The target is the chaperone protein TorD from Shewanella pealeana.

Target sequence: MIKDAVNTETVEVNPVDQVRSTIYQLLSSLFAKEIDHKILHDLTSEQAQQFWAQLGSEAEFKADVDVLVAELAKLNTDKALLELAADYCGLFLVGTKYSASPYASLYLDDKPAKKGDEPLLFGEQHQQMTQFLKQSQLQVQSEFPEPADHLAVILAYVAHLCTHSDEAEQHSFIKANLANWLGNFVAKVTEVDTGNFYQALARLTYSWVKSDAEWLESELN

Starting minibinder: SALKRVEDIIEAEIEKLAFEARKLERELDEGIGDIDARRRRLRRLYRKIARLYKLLQKAMNGSEDDVEEFMEEFEEIVESDDD

Here is the predicted structure of the unmutated complex.
């Protein structure tokens, strides 16, 4: 009765898939909540500097990575960090006309989308994100439920798929649930962001997802 | 639980401030009053929401032993004029 589950011991993780998963997890975490002192420390560590340098060595990512690194370097006071957190809240939490609420249904091309002034049920959305963050922090996930509509959750689910599914499943999910709306979201962030950090993050996310989907398509052909 | 009640109180205040922010943005769109003053007030609301959201996450990851400290910080944030 002891199942020495070959599936748990012999699943090989391709180094490319591990790097892809790590990038999706980083992007997810940056959309999931505001940057605090602990996150800032992690994003500016020696390991993070090496990661940013490697990612920014690719020409398609360099411009936006340079903006992110430059903006992180400016966060040397509590006031600067609070101002960036205020950008996050105005863009992603409040749900006004000048927000870019990060929910896929708001940006779908072929459906009547709700206008940006629809009231958000903060408490419900926050509880869902809180549960997601606790699960990710504890790394106790045996099976992912169907993902919520939120960008951070979708990105984390793709990160999970990178190491737990085949490339055809990954490509299909990205096309159907991420790539089909992400461009419209990024356009909205770029339009309404009064800062530099989150629009650069949004553009980087778009460039990364496009590059990854193209890579997956080439692997499948 | 007492920690869950703290979370609920913070969430309710964030929703109240978000509603106030949406009202100010509509007033800015309509050109009502002193635009610069309204933009500064809106920014103060976003800073207050950011502080409350950070506190909410501390409470969610925190201990029942810290409930009084969370409530003290909550009251300080609510009563501040954040400049």
């Amino acid at each position: 009765m002891i199942k020495d589950a070959v599936n748990t011991e012999t699943v090989e993780v391709n180094p490319v898939d591990q790097v892809r998963s790590t990038i999706y997890q980083l992007l997810s975490s940056l959309f999931a909540k505001e940057i605090d002192h602990k996150i800032l420390h992690d994003l500016t560590s020696e390991q993070a500097q090496q990661f940013w340098a490697q990612l920014g060595s690719e020409a398609e990512f360099k411009a936006d990575v340079d903006v992110l690194v430059a903006e992180l370097a400016k966060l040397n006071t509590d006031k600067a960090l609070l101002e960036l957190a205020a950008d996050y809240c105005g863009l992603f939490l409040v749900g006004t006309k000048y927000s870019a609420s990060p929910y896929a249904s708001l940006y779908l091309d072929d459906k009547p989308a709700k206008k940006g002034d629809e009231p958000l049920l903060f408490g419900e959305q926050h509880q869902q994100m809180t549960q997601f963050l606790k699960q990710s922090q504890l790394q106790v996930q045996s099976e992912f439920p169907e993902p919520a509509d939120h960008l951070a959750v979708i990105l984390a689910y793709v990160a999970h798929l990178c190491t737990h599914s085949d490339e055809a499943e990954q490509h299909s999910f990205i096309k159907a649930n991420l790539a089909n709306w992400l461009g419209n979201f990024v356009a909205k962030v770029t339009e309404v962001d009064t800062g530099n950090f989150y629009q650069a993050l949004a553009r980087l996310t778009y460039s990364w997802v496009k590059s990854d989907a193209e890579w997956l398509e080439s692997e499948l052909n | 639980s007492a920690l869950k009640r703290v979370e609920d109180i913070i969430e309710a205040e964030i929703e109240k401030l978000a509603f106030e922010a949406r009202k100010l943005e509509r007033e800015l769109d309509e050109g009502i009053g002193d635009i610069d003053a309204r933009r500064r007030r809106l920014r103060r609301l976003y800073r207050k929401i950011a502080r409350l959201y950070k506190l909410l996450q501390k409470a969610m990851n925190g201990s029942e032993d810290d409930v009084e400290e969370f409530m003290e910080e909550f009251e300080e944030i609510v009563e501040s004029d954040d400049d």

Nothing here is measured in a lab: every structure and outcome is a computed prediction.

Problem: Relative to the parent (the best design so far, initially the starting binder), would Glu25→Gln with Tyr46→Val raise or lower binding?

Solution: Lower it sharply, the prediction says. In the parent, Glu25 hydrogen-bonds to target Thr96, and Tyr46 covers target Ala86, Gly90 and Val94. The mutant cannot be placed reliably, and neither mutation can be blamed alone.

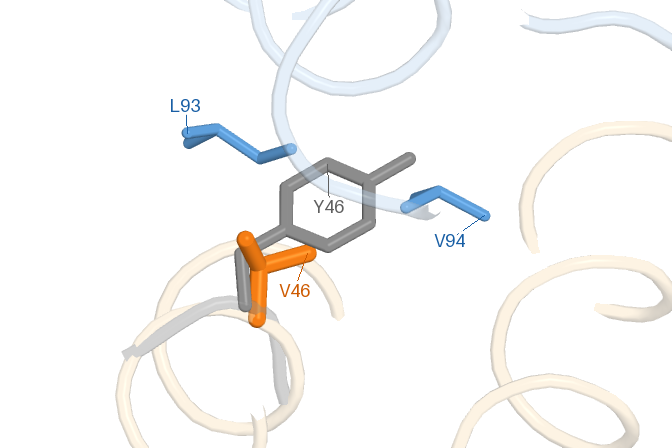
Tyr46→Val near target Leu93 and Val94, parent overlaid on the new pose, with the old side chain gray, the new orange and target residues blue. Each close-up shows one of several predicted models, with close polar atoms joined by dashes; the text counts only contacts that most of the models share.

Problem: Are Ile14→Tyr, Glu15→Leu and Lys54→Arg worth making?

Solution: Probably not; binding is predicted to fall steeply. Tyr14 and Leu15 meet target Phe122 and His126, and Arg54 forms a salt bridge with target Glu34. However, binder Tyr53 and Leu56 lose Phe122, so the new packing may displace the old.

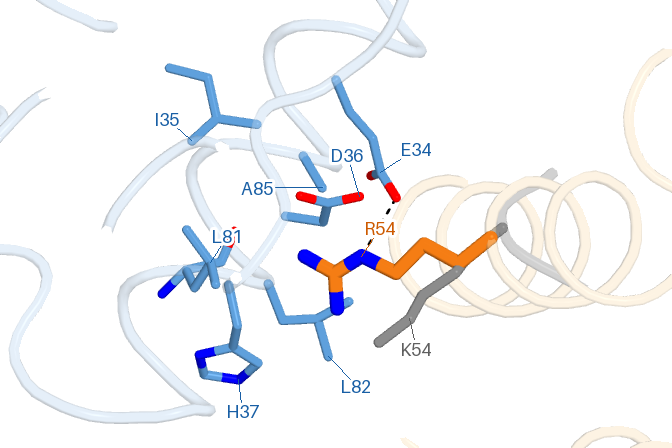
Lys54→Arg with target Glu34, Leu81 and Leu82.

Problem: Do Ile14→Met, Glu25→Gln, Asp29→Leu and Tyr53→Met favor binding or disfavor it?

Solution: They are predicted to disfavor it strongly, and no dependable pose emerges. Leucine cannot reproduce Asp29's salt bridge to target Lys97 or hydrogen bond to target Tyr98, one possible cause among several.

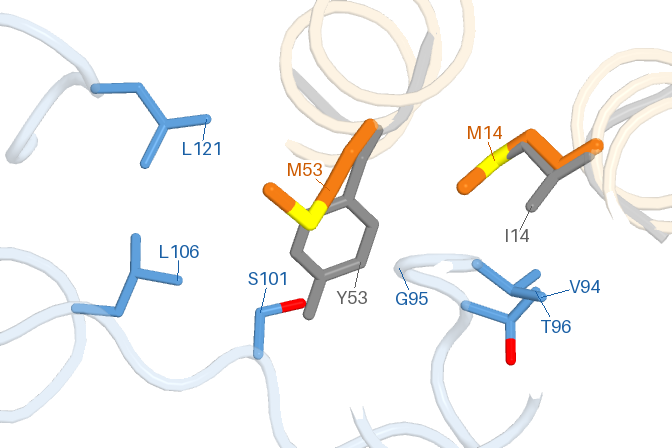
Tyr53→Met and Ile14→Met, parent overlaid on the new pose, with target Val94, Thr96 and Leu121.

Problem: The claim is that Tyr53→Leu with Met60→Asp binds better than the parent. Agree or disagree?

Solution: Disagree; predicted binding is slightly worse. The smaller Leu53 keeps target Glu34 and Phe122 but loses Lys33, Leu93 and His126. Asp60 hydrogen-bonds to that histidine, perhaps too little to repay the lost packing.

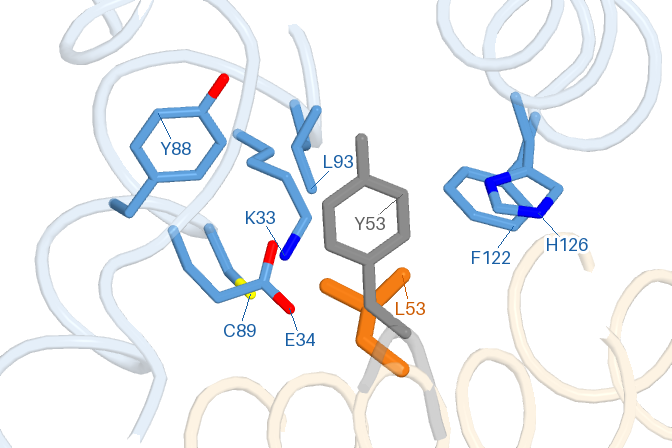
Tyr53→Leu with target Lys33, Glu34, Leu93 and Phe122.

Problem: How do Glu11→Phe, Tyr46→Met, Ala50→Arg and Tyr53→Arg change affinity?

Solution: Computed affinity drops greatly, and the binder's position becomes uncertain. Binder Ala50 sits against target Ala85, where arginine may not fit, though the mutations' effects cannot be separated.

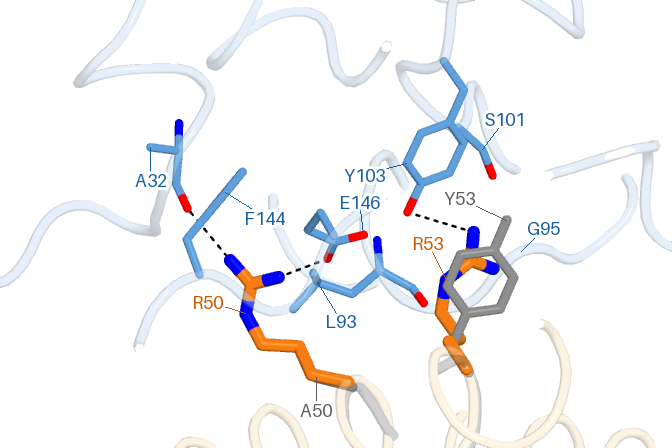
Tyr53→Arg and Ala50→Arg, parent overlaid on the new pose, with target Leu93, Phe144 and Glu146.

Problem: Would a design with Glu15→Tyr and Gln57→Glu be preferred over the parent?

Solution: No, the parent is expected to bind far better. Tyr15 meets target Phe122, while Glu57 pairs with target Lys33 but lies near the like-charged Asp36. Binder Arg22 also loses its hydrogen bond to the target's Val94 backbone, which may contribute.

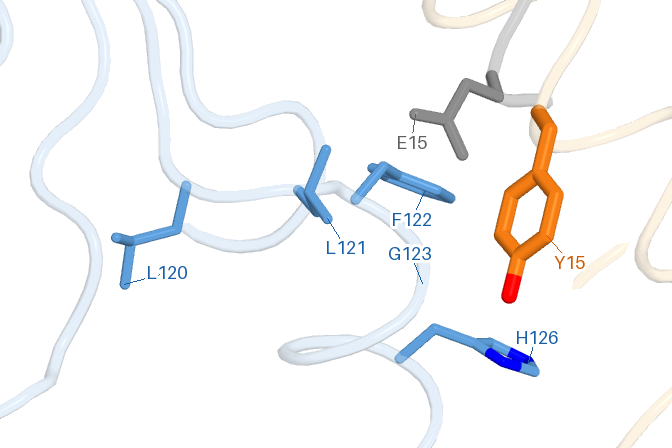
Glu15→Tyr with target Phe122, Gly123 and His126.

Problem: Relative to the parent, would Ile14→Met with Asp29→Arg raise or lower binding?

Solution: A slight rise is predicted, and this design becomes the parent. Met14 reaches target Leu121 as well as Phe122. Arg29 rests against target Lys97 and Tyr98 without aspartate's salt bridge or hydrogen bond, so added nonpolar packing may offset a polar loss.

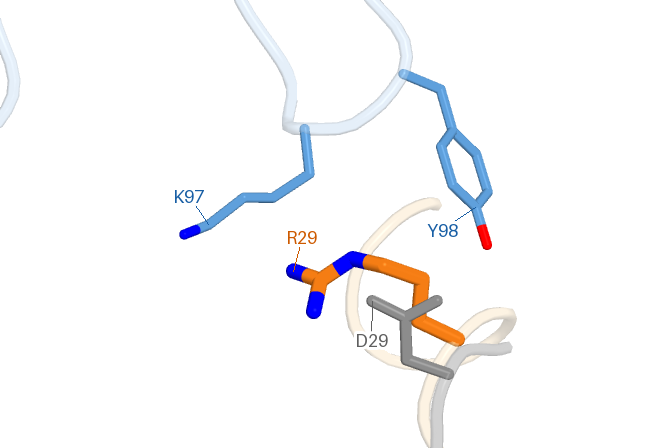
Asp29→Arg with target Lys97 and Tyr98.

Problem: Consider Glu7→Gln with Ala21→Phe. Worth it?

Solution: Probably not; a large loss of binding is predicted, with no trustworthy pose. Glutamine cannot keep Glu7's salt bridge to target Lys134, and a ring at binder position 21 may crowd target Val94, which alanine only grazes.

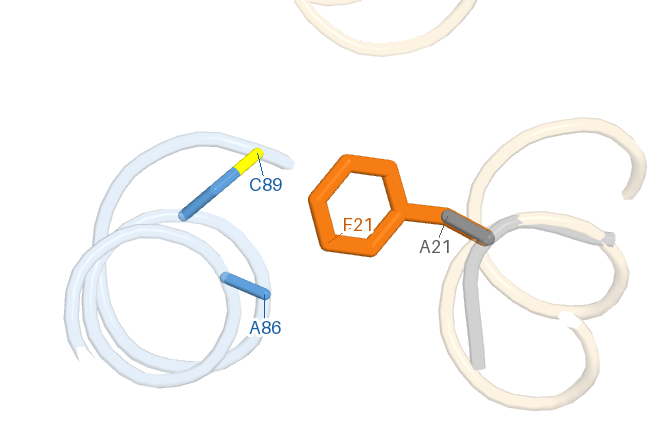
Ala21→Phe, parent overlaid on the new pose, with target Ala86 and Cys89.

Problem: Do Arg29→Asp and Tyr53→Phe favor binding or disfavor it?

Solution: They favor it in the prediction, and both carry forward. Asp29 regains its salt bridge to target Lys97 and hydrogen bond to Tyr98, suggesting that an acid suits this loop. Phe53 keeps target Lys33 and Leu93 and adds the nonpolar Leu133.

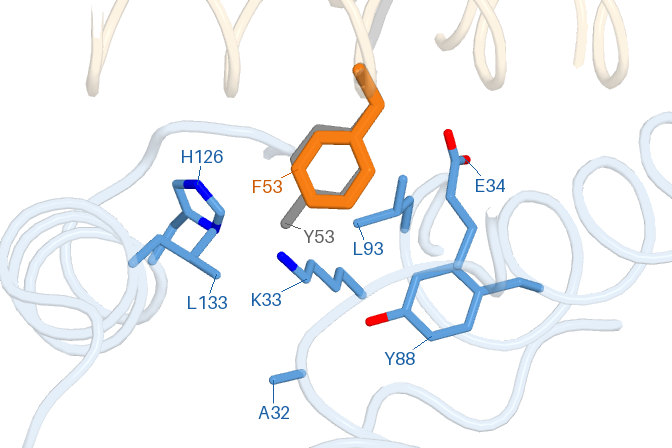
Tyr53→Phe with target Lys33, Leu93 and Leu133.

Problem: The claim is that Arg47→Lys, Ala50→Pro and Phe53→Arg improve on the parent. Agree or disagree?

Solution: Disagree; modelled binding is about equal, so the parent stays. Lys47 preserves the salt bridge to target Glu83, Pro50 adds packing against target Glu34 and Cys89, and Arg53 pairs with Glu34. Losses elsewhere, including binder Glu7's bridge to target Lys134, may cancel the gains.

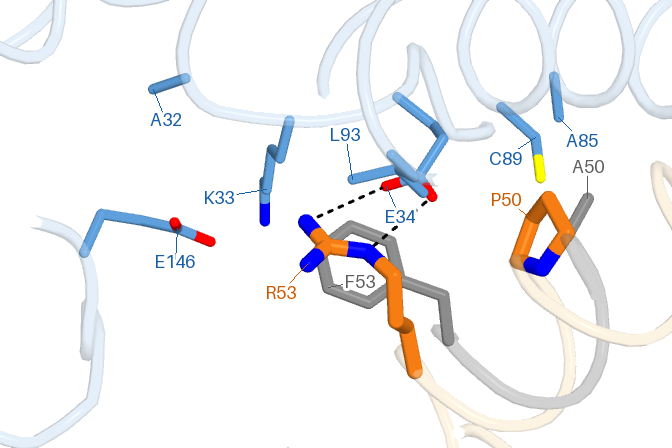
Phe53→Arg and Ala50→Pro with target Glu34, Ala85, Cys89 and Leu93.

Problem: How do Glu25→Ala, Phe53→Arg and Lys54→Phe change affinity?

Solution: They raise predicted affinity slightly, giving a new parent. The binder shifts, with Arg53 forming a salt bridge to target Glu34 and Phe54 lying across target Glu34, Asp36, Leu82 and Ala85, where lysine made little contact. Together these may outweigh the hydrogen bond to target Thr96 that Ala25 gives up.

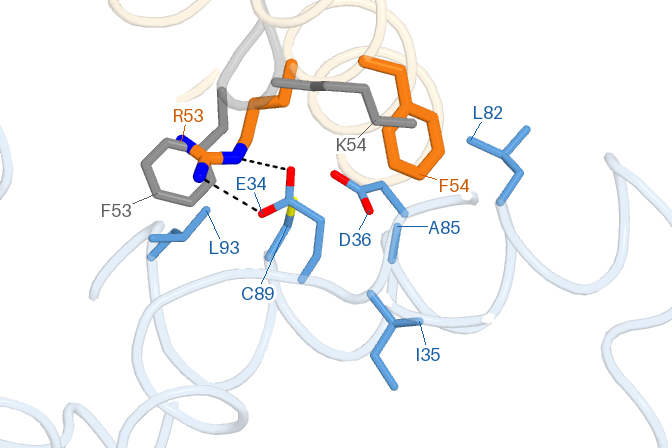
Phe53→Arg and Lys54→Phe with target Glu34, Asp36, Ala85 and Leu93.

Problem: Would a design with Ala18→Lys, Leu28→Ile, Asp29→Glu and Gln57→Tyr be preferred over the parent?

Solution: Yes, it is expected to bind slightly better and becomes the parent. Lys18 and Ile28 make fuller contact with target Val94 and Tyr98, respectively. Glu29 keeps the bridge to target Lys97 but not the Tyr98 hydrogen bond, while Tyr57 leans on target Lys33 and hydrogen-bonds to Glu34. Several small gains may be adding up.

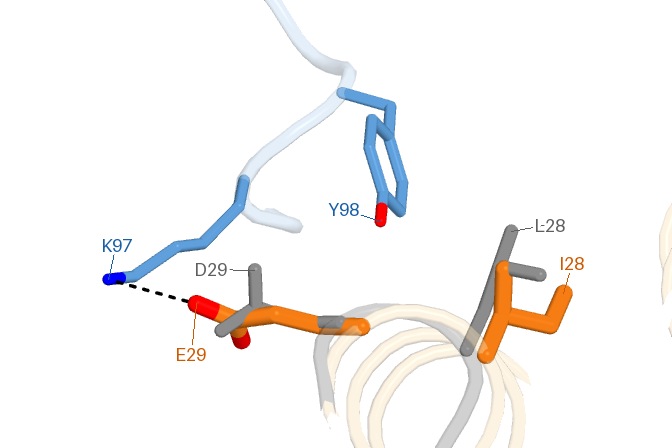
Asp29→Glu and Leu28→Ile with target Lys97 and Tyr98.

Problem: Relative to the parent, would Lys18→Met, Tyr46→Leu and Tyr57→Glu raise or lower binding?

Solution: Neither; predicted binding is about unchanged, and the parent stays. Leu46 loses target Val94 but still covers Ala86, Cys89 and Gly90, suggesting that a ring is dispensable there. Met18 touches target Leu93, and Glu57 trades tyrosine's contacts for a salt bridge to target Lys33.

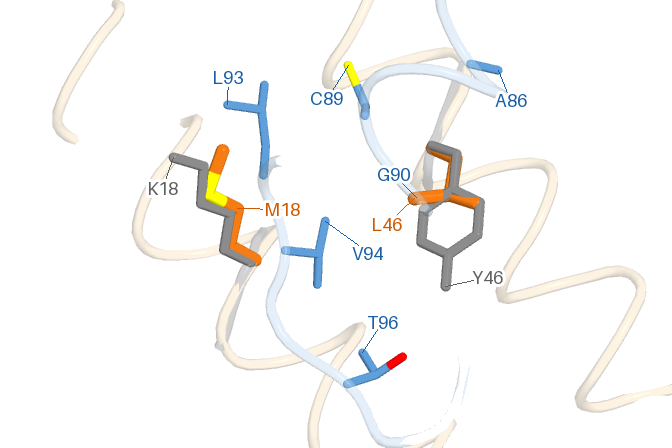
Tyr46→Leu and Lys18→Met with target Ala86, Cys89, Leu93 and Val94.

Problem: Are Arg22→Gln and Tyr57→Trp worth making?

Solution: Not for binding; no change is expected, and neither is kept. Gln22 still hydrogen-bonds to the target's Val94 backbone, and Trp57 retains target Lys33 and Glu34 while adding Glu143. Each seems to do its predecessor's job.

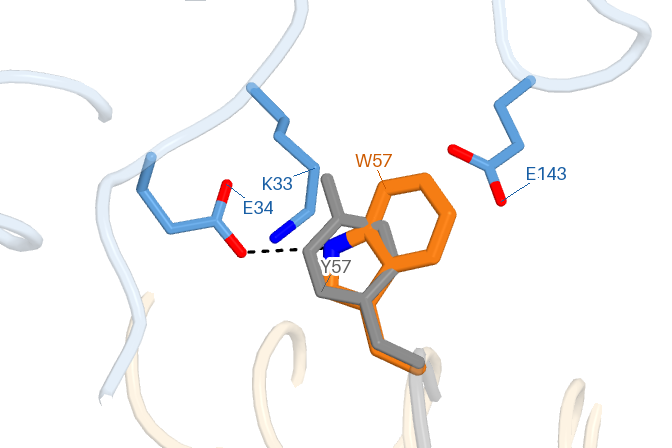
Tyr57→Trp with target Lys33, Glu34 and Glu143.

Problem: Do Glu7→Arg, Leu24→Ala, Phe54→Lys and Tyr57→Glu favor binding or disfavor it?

Solution: Neither, by the prediction, so the parent stands. Binder positions 7 and 24 make no consistent target contact. Lys54 gives up the ring's packing, perhaps offset by salt bridges from Glu57 to target Lys33 and from binder Arg26 to target Asp117.

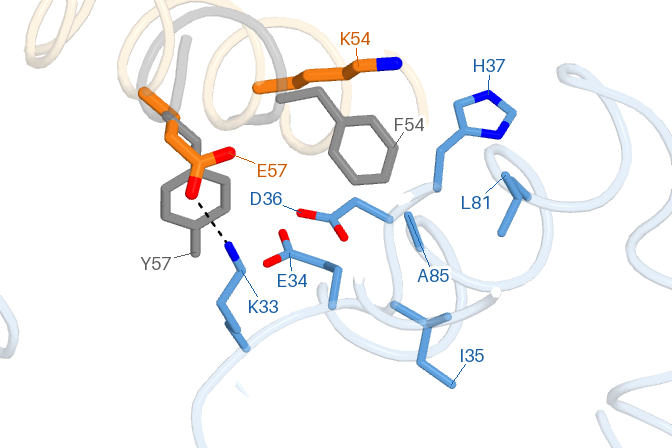
Phe54→Lys and Tyr57→Glu with target Lys33, Glu34, Asp36 and His37.

Problem: The claim is that Ile28→Asp, Tyr46→Met and Met60→Ile make a better binder. Agree or disagree?

Solution: Disagree; computed binding is about the same, and the parent remains. Met46 covers the same target residues as tyrosine. Asp28 adds a hydrogen bond to target Tyr98, possibly balanced by Ile60 leaving target Glu143 and binder Glu29 losing its salt bridge.

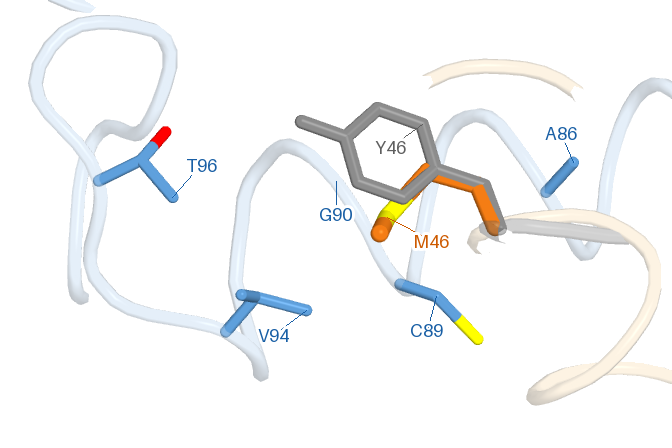
Tyr46→Met with target Ala86, Cys89, Gly90 and Val94.

Problem: How do Ala21→Thr and Arg53→Trp change affinity?

Solution: They are predicted to lower it greatly, and neither is kept. Thr21 still touches target Val94. Trp53 reaches target Lys33 and Phe144 but forfeits the salt bridge to Glu34, to which binder Tyr57 also stops hydrogen-bonding. Those losses, or extra bulk at binder position 21, may be responsible.

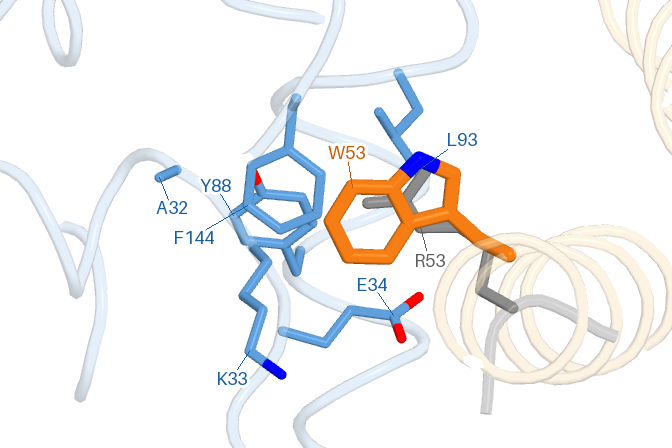
Arg53→Trp with target Lys33, Glu34, Leu93 and Phe144.

The best design overall carries Ile14→Met, Ala18→Lys, Glu25→Ala, Leu28→Ile, Asp29→Glu, Tyr53→Arg, Lys54→Phe and Gln57→Tyr. Its interface is modelled with confidence, and it is predicted to bind far better than the start.

Final sequence: SALKRVEDIIEAEMEKLKFEARKLAREIEEGIGDIDARRRRLRRLYRKIARLRFLLYKAMNGSEDDVEEFMEEFEEIVESDDD

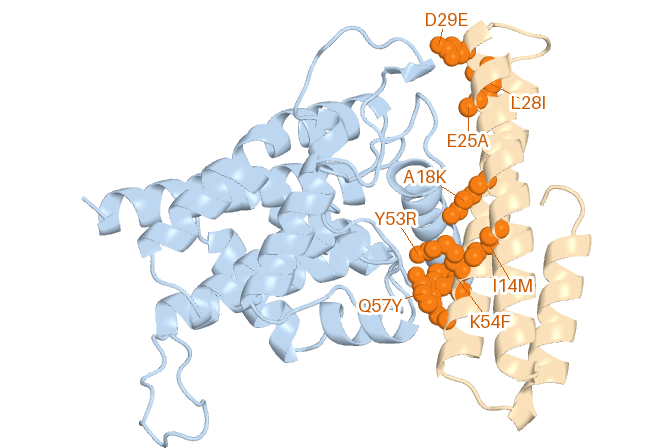
The final complex, target pale blue and binder pale orange, with side chains that differ from the start as orange spheres.

The predictions favor a binder that lays its second helix along the target's helical stretch from Leu82 to Leu93, although mutations come in groups, so individual preferences are inferences. Binder position 46 suits a sizeable hydrophobic side chain (tyrosine, leucine or methionine), and position 50 a compact one. Positive charges at binder positions 43 and 47 meet target Glu83, with Arg43, which is never varied, also reaching target Asp87.

At the target's Lys33 to Asp36 loop, the favored combination is binder Arg53, paired with target Glu34, and aromatic residues at 54 and 57, though these rings are replaceable. Along the target's Val94 to Tyr98 loop, the first helix does well with alanine at 21, a hydrogen-bond donor at 22 and an acid at 29 facing target Lys97.

The mutations to be wary of appear only in designs with much weaker predicted binding, among them larger residues at binder position 21, glutamine at 25, valine at 46, arginine at 50 and tryptophan at 53.